Scientist: A tryptophan stands out on the strands of this site. The target is a bacterial cyclophilin-like domain-containing protein: MIKDMQIDGTVLDVEWENNNTVKELKEELKQGEVTIQLSKYSDFEQVGELGKTYSSSDKRITAEAGDIMLYSGNKIVVFYGANTWEYTRIGKIKNLSKEEIKRLLSNSDVVLKIKME

The starting minibinder is: DDLEDAIEEIVNAGRAGELDLDDLAELLREAQQDIGDILQAYRRGDRRARRIDRRRLRRERRRLVELLEIPGLPEYIADRIRNIISAYDEILQ

Modelled complex:
């Protein structure tokens, strides 16, 4: 189980999707924690490289603040605004309001850490 | 064609060393929305997609290809441009 996701030290409670992307991520996390530098490219997202290509089932989705998506099989995207494109869902942040998510992600590039317990 | 004109302005700024990544990202967001709607209708066989002005789409696609020629594009941005172009290609083929 993925049990601990943090952005710049803020612990996130994530509702994880049940799909092949998340299954493969869990297998990667058995090898150790993953740290991803995210970069702010717009007023709605932070994006980082996963370092490998994951299985995807892209669908046209309107992503919203708190959504976590796989883009192009090899990028993780954490939303603090909205965009509509073809994504595969990874999860959704549940313990922060939309305002808290925007404060966390909209000011500067952040570091994402993911680990299993 | 408002989208073609907006892309041309960003291409010109990029060639002058004055690229604004926030403006480019917003333009790509709009382009993704517009071509994504058309592509979805095209995939479903919606008759409205068959009435799209293909000459306009070819001009927009050409400008998007010119964006890829701007030096120094972050890989994520270049990848978004390529994915948008792929949507055009699916419709135009």
């Amino acid at each position: 189980m993925i049990k601990d996701m943090q952005i710049d030290g803020t612990v996130l409670d994530v509702e994880w999707e049940n799909n092949n992307t998340v299954k493969e991520l869990k297998e990667e996390l058995k090898q150790g924690e993953v740290t991803i530098q995210l970069s702010k490219y717009s007023d709605f997202e932070q994006v980082g490289e996963l370092g490998k290509t994951y299985s995807s089932s892209d669908k046209r989705i309107t992503a919203e603040a708190g959504d976590i998506m796989l883009y192009s099989g090899n990028k993780i995207v954490v939303f603090y605004g909205a965009n509509t494109w073809e994504y595969t869902r990874i999860g959704k942040i549940k313990n922060l309001s939309k305002e808290e998510i925007k404060r966390l992600l909209s000011n500067s590039d952040v570091v994402l850490k993911i680990k299993m317990e | 064609d408002d989208l073609e004109d907006a892309i041309e302005e960003i291409v010109n700024a990029g060639r002058a060393g004055e690229l604004d990544l926030d403006d480019l990202a917003e333009l790509l967001r709009e382009a993704q929305q517009d071509i994504g709607d058309i592509l979805q209708a095209y995939r479903r066989g919606d008759r409205r997609a068959r009435r799209i002005d293909r000459r306009r789409l070819r001009r927009e696609r050409r400008r998007l290809v010119e964006l890829l020629e701007i030096p120094g594009l972050p890989e994520y941005i270049a990848d978004r441009i390529r994915n948008i172009i792929s949507a055009y290609d699916e419709i135009l083929q």

Colleague: Binder helix 2 runs past that target residue, Trp85, while helix 5 covers target Tyr41 and Tyr71. Every structure and binding effect here is computed, not measured.

Scientist: Each step mutates the parent sequence, the best binder so far. Is p.Gln32Glu with p.Gln40Leu deleterious to binding?

Colleague: No, it is predicted to be advantageous, and becomes the parent sequence. On helix 2, Glu32 keeps glutamine's hydrogen bond to target Asn83 and its packing against Trp85, while position 40 still only grazes target Arg60. Binder Ala25 and Arg80 gain contact with target Tyr41 as Pro74 loses it. Neither mutation can be credited alone.

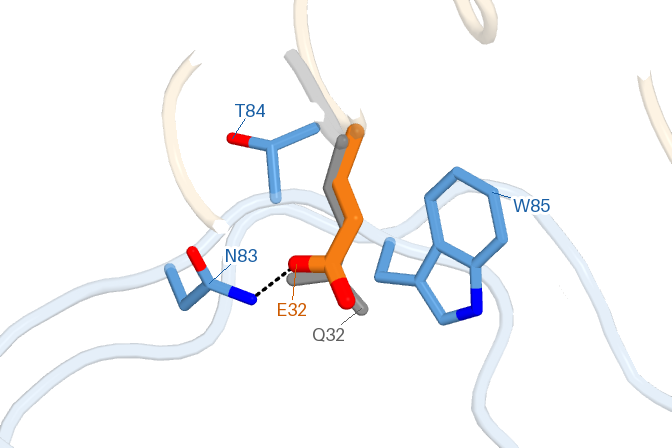
The p.Gln32Glu mutation beside target Asn83, Thr84 and Trp85, with the old side chain gray, the new orange and the target blue. Only one of the repeated predictions is pictured each time, with dashes for its possible hydrogen bonds; the discussion ignores those that don't recur across predictions.

Scientist: If we introduce p.Gln33Met and p.Asp79Ser, should we expect improvement?

Colleague: No, expect a large decline. Serine cannot keep the salt bridge from helix 5 to target Lys75. The binder sits differently, with position 33 brushing target Ser72 and Lys75 instead of Arg60 and Thr84.

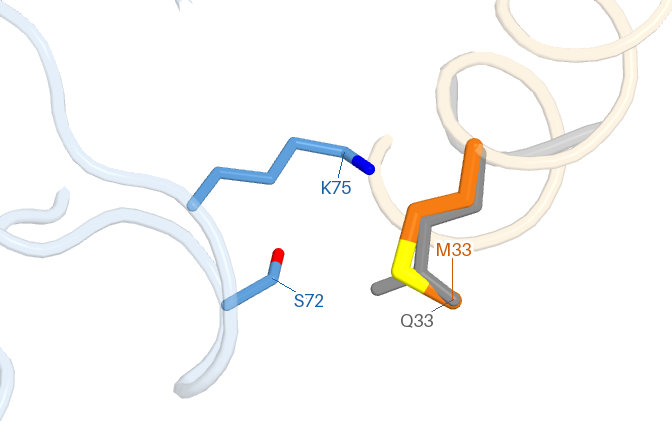
The p.Gln33Met mutation near target Ser72 and Lys75, with the old binder overlaid on the new pose.

Scientist: Is p.Asp37Asn with p.Leu39Met an upgrade?

Colleague: No, a large predicted downgrade, with no reliable pose. Binder Asp37 pairs with target Arg60, whereas Leu39 hardly reaches target Glu86, so the lost charge is the likelier cause.

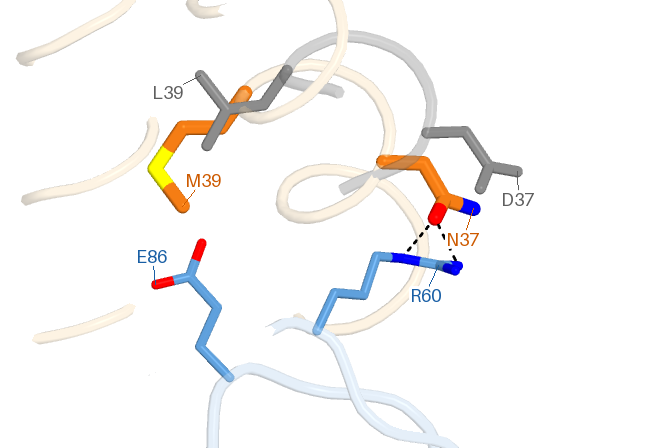
The p.Asp37Asn and p.Leu39Met mutations with target Arg60 and Glu86.

Scientist: Choose a label for p.Glu32Val with p.Asp79Leu: beneficial, detrimental or neutral.

Colleague: Strongly detrimental, by prediction, and the placement becomes uncertain. Hydrophobic side chains can replace neither the hydrogen bond to target Asn83 nor the salt bridge to Lys75.

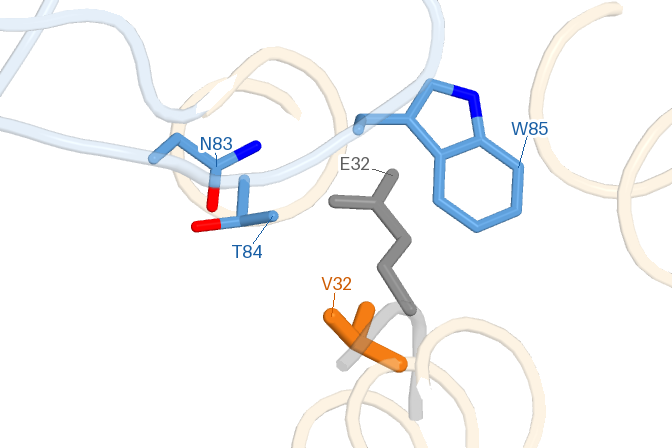
The p.Glu32Val mutation, overlaid on the parent pose, with target Asn83, Thr84 and Trp85.

Scientist: Does p.Gly36Glu with p.Arg80Ile improve binding?

Colleague: No, it is a large predicted regression, without a dependable pose. Binder Arg80 bonds to target Tyr41 and Glu45 and lies against Tyr71; isoleucine lacks its reach and charge. Replacing Gly36 might also crowd target Arg60 and Trp85.

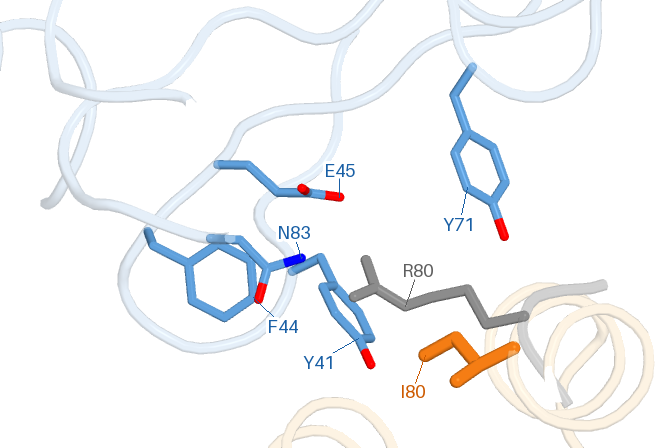
The p.Arg80Ile mutation, overlaid on the parent pose, with target Tyr41, Phe44, Glu45, Tyr71 and Asn83.

Scientist: Is p.Tyr42Val with p.Ile77Phe worth synthesizing for tighter binding?

Colleague: Yes, likely worth it: predicted binding improves, and both carry forward. Binder position 42 makes no lasting target contact either way. On helix 5, Phe77 rests against target Tyr41 as isoleucine does. Ring against ring may fit better, but the contacts don't settle it.

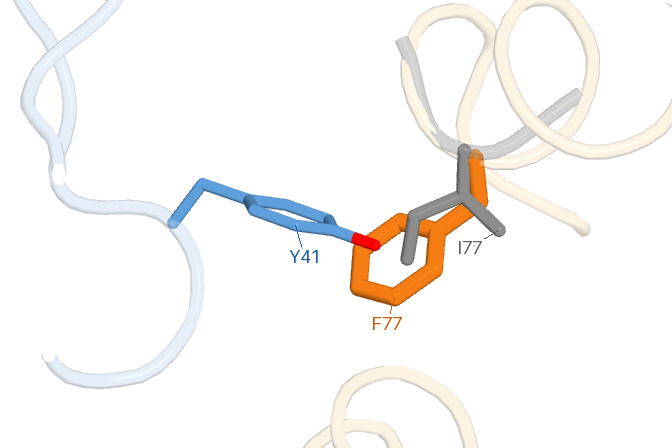
The p.Ile77Phe mutation beside target Tyr41.

Scientist: Is p.Glu32Asp with p.Ala87Met deleterious?

Colleague: Yes, severely so in the prediction, which finds no convincing pose. Aspartate keeps the charge but may be too short to reach target Asn83. Methionine also adds bulk where helix 5 only skims target Trp85.

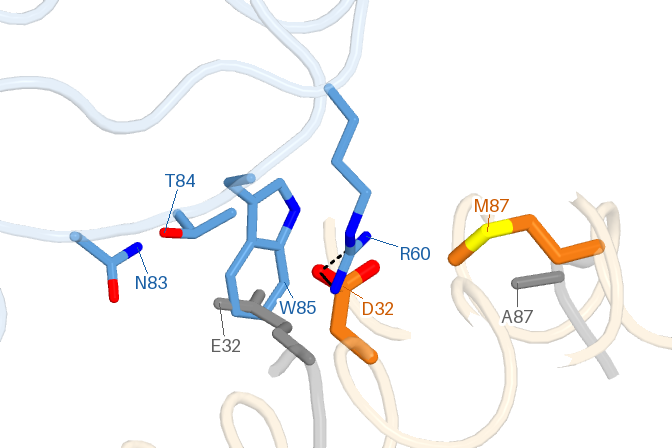
The p.Glu32Asp and p.Ala87Met mutations with target Arg60, Asn83, Thr84 and Trp85.

Scientist: Should we expect improvement from p.Tyr76Phe with p.Phe77Asp?

Colleague: Yes, improvement is expected, and this becomes the parent sequence. Phe76 gives up a hydrogen bond to target Glu45 but still nestles among Tyr41, Glu45, Val47, Tyr71 and Lys75. Asp77 stays against target Tyr41 and adds a hydrogen bond to it. Binder Arg29 gains a salt bridge to target Asp43, while Arg80 loses Glu45 and Tyr71. The new polar contacts may outweigh the losses.

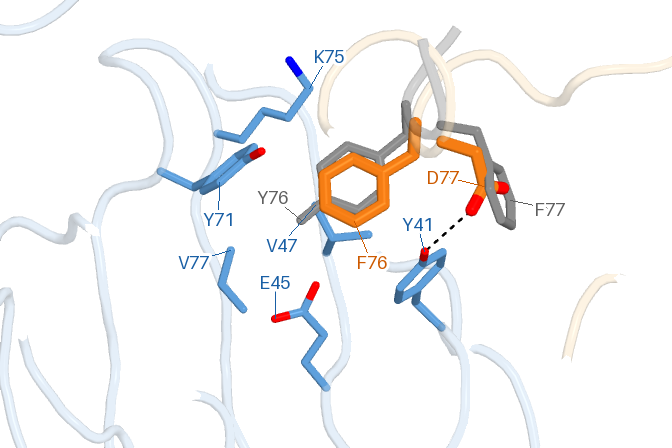
The p.Tyr76Phe and p.Phe77Asp mutations with target Tyr41, Glu45, Val47, Tyr71, Lys75 and Val77.

Scientist: Is p.Leu28Tyr with p.Ile84Leu an upgrade?

Colleague: No, a steep predicted downgrade. Tyr28 presses on target Tyr41, which leucine only grazes, and Leu84 stays against target Trp85. Binder Arg80 regains target Glu45 but loses its hydrogen bond to Tyr41, and Arg29 loses its bond to the target Ala82 backbone. Perhaps the added ring disturbs its neighbors.

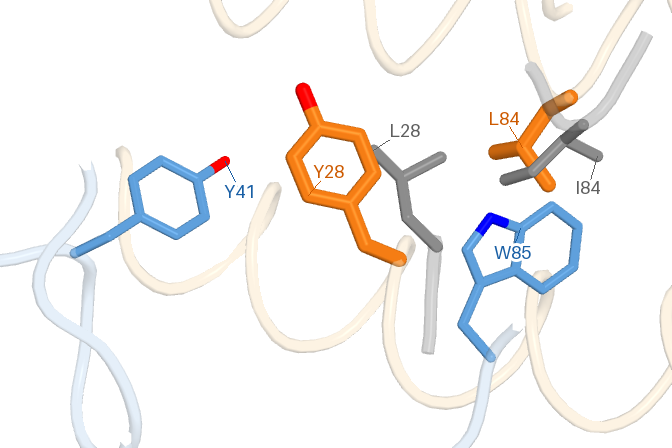
The p.Leu28Tyr and p.Ile84Leu mutations with target Tyr41 and Trp85.

Scientist: Which label fits p.Glu32Ser with p.Asp77Asn?

Colleague: Detrimental, by a wide predicted margin. Ser32 still meets target Trp85 but drops the bond to Asn83, and Asn77 scarcely reaches target Tyr41. The binder shifts, also losing the links from Arg29 to target Asp43 and Arg80 to target Tyr41.

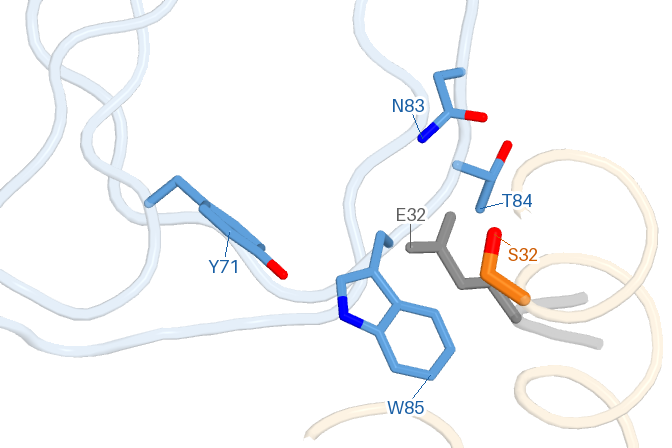
The p.Glu32Ser mutation with target Tyr71, Asn83, Thr84 and Trp85.

Scientist: Does p.Phe76Tyr with p.Asp77Lys represent an improvement?

Colleague: No, a major predicted regression. Tyr76 bonds to target Glu45 again, and binder Arg80 recovers Glu45 and Tyr71. However, Lys77 touches target Tyr41 without a hydrogen bond, and binder Arg29 lets go of target Asp43. Recovering Glu45 apparently doesn't compensate.

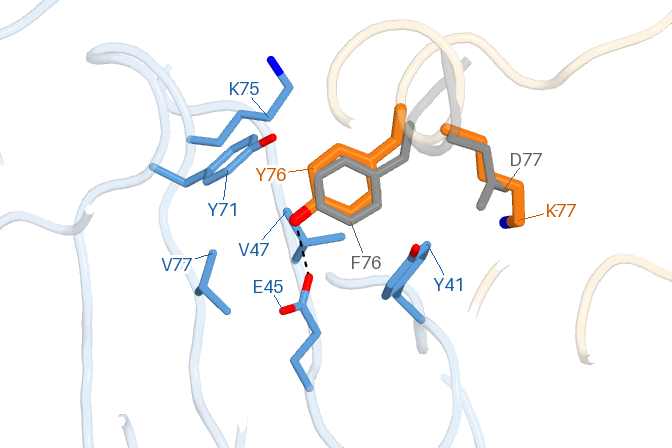
The p.Phe76Tyr and p.Asp77Lys mutations with target Tyr41, Glu45, Val47, Tyr71, Lys75 and Val77.

Scientist: Is p.Asp37Asn with p.Asp77Glu worth making?

Colleague: No, it is predicted to bind far worse. Asn37 reduces the salt bridge with target Arg60 to a hydrogen bond. The longer Glu77 lies against target Tyr41 but no longer bonds to it. Binder Arg80 regains target Glu45, again without rescuing the design.

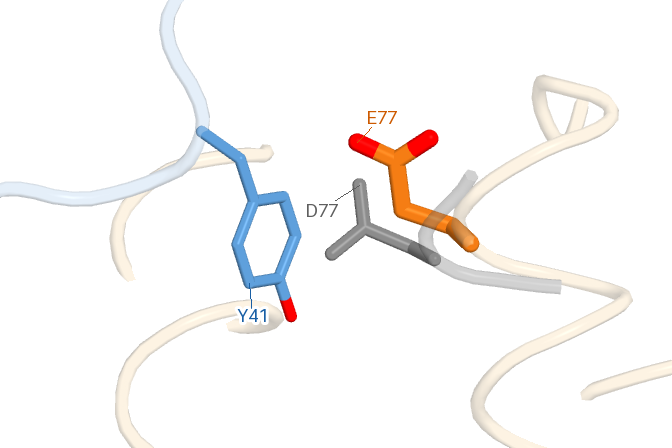
The p.Asp77Glu mutation beside target Tyr41.

Scientist: Is p.Arg29Tyr with p.Asp79Pro deleterious?

Colleague: Yes, the prediction is far worse, with no trustworthy pose. Tyrosine cannot reproduce arginine's combined hold on target Asp43, Phe44 and the Ala82 backbone. Proline removes the partner of target Lys75 and may distort helix 5.

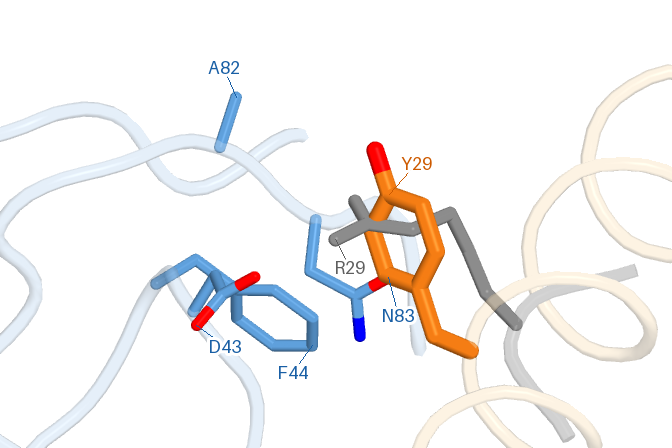
The p.Arg29Tyr mutation with target Asp43, Phe44, Ala82 and Asn83.

Scientist: With p.Gly36Trp and p.Arg80Leu, should the binder improve?

Colleague: No, expect a sharp decline and an uncertain placement. Leucine cannot hydrogen-bond to target Tyr41 as arginine does, and tryptophan may not fit where glycine passes target Arg60 and Trp85.

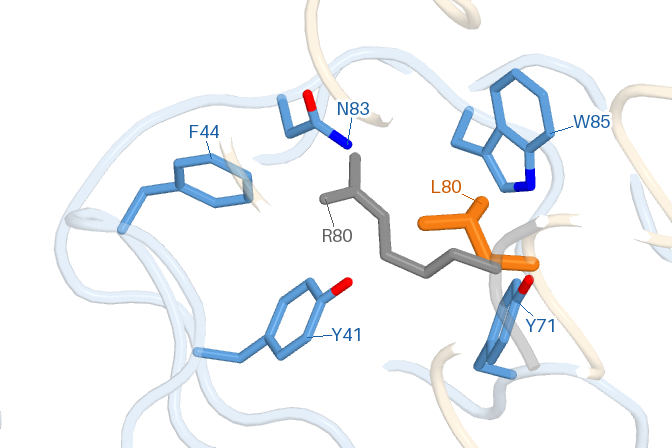
The p.Arg80Leu mutation with target Tyr41, Phe44, Tyr71, Asn83 and Trp85.

Scientist: Is p.Glu32Leu with p.Arg43Val an upgrade?

Colleague: No, a large predicted downgrade, lacking a reliable pose. Helix 2 gives up the polar groups that engage target Asn83 and Glu86, and either loss could matter.

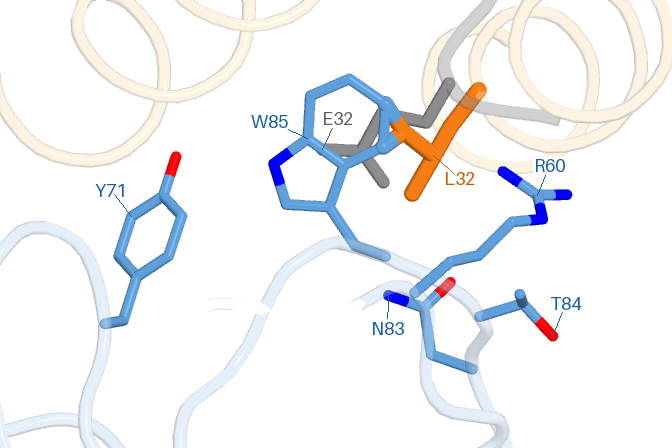
The p.Glu32Leu mutation with target Arg60, Tyr71, Asn83, Thr84 and Trp85.

Scientist: How would you label p.Asp37Phe with p.Arg43Gln?

Colleague: Detrimental, though the predicted drop is less severe. Phe37 merely brushes target Arg60, and Gln43 finds no stable partner in place of target Glu86. Both salt bridges vanish, and binder Glu26 comes close to the like-charged target Asp43.

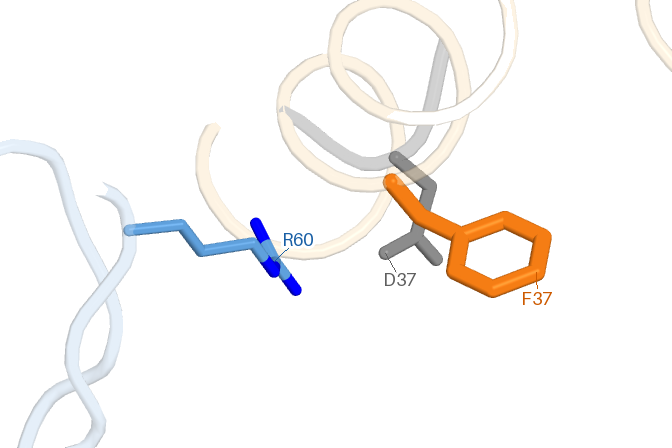
The p.Asp37Phe mutation beside target Arg60.

Scientist: Does p.Asp77Leu with p.Arg80Val improve binding?

Colleague: No, it is a large predicted regression, with no clear pose. Both original side chains hydrogen-bond to target Tyr41, and neither replacement can, which plausibly loosens helix 5.

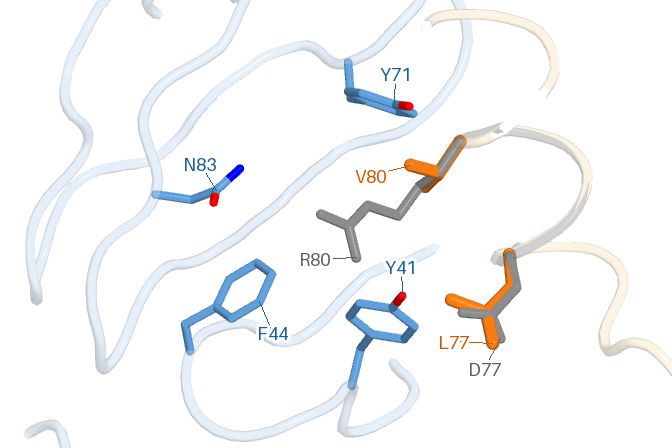
The p.Asp77Leu and p.Arg80Val mutations, overlaid on the parent pose, with target Tyr41, Phe44, Tyr71 and Asn83.

Scientist: Which design is best overall?

Colleague: The one carrying p.Gln32Glu, p.Gln40Leu, p.Tyr42Val, p.Tyr76Phe and p.Ile77Asp. It is predicted to bind far better than the start, with a confidently modelled interface. Its sequence is: DDLEDAIEEIVNAGRAGELDLDDLAELLREAEQDIGDILLAVRRGDRRARRIDRRRLRRERRRLVELLEIPGLPEFDADRIRNIISAYDEILQ

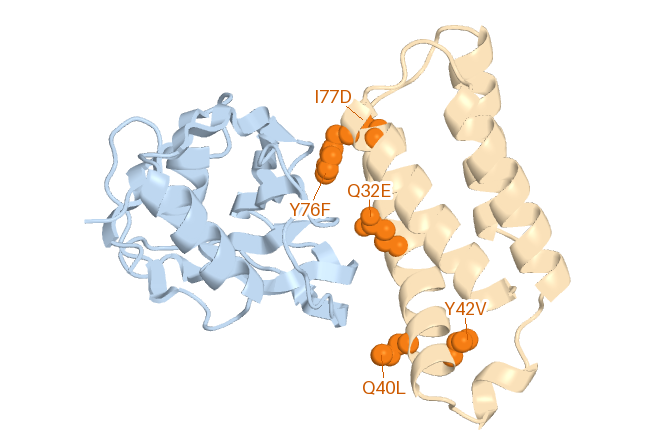
The final complex, with the target pale blue, the binder pale orange and the changed side chains as orange spheres.

Scientist: What does this target want from a binder?

Colleague: The predictions favor packing and hydrogen bonding together around its aromatic residues. On helix 5, that means Phe76 among target Tyr41, Val47 and Tyr71, with Asp77 and Arg80 bonding to Tyr41. Target Trp85 is covered by binder Ile35, Ile84 and Glu32, which is long and polar enough to bond to target Asn83 too. They also favor complementary charges: binder Arg29, Asp37, Arg43 and Asp79 opposite target Asp43, Arg60, Glu86 and Lys75, respectively.

They argue against shortening Glu32, removing those charges, putting hydrophobic residues at binder positions 32 or 80, and perhaps adding bulk at 28, 36 or 87. Because the mutations come in pairs, each single-position preference remains an inference.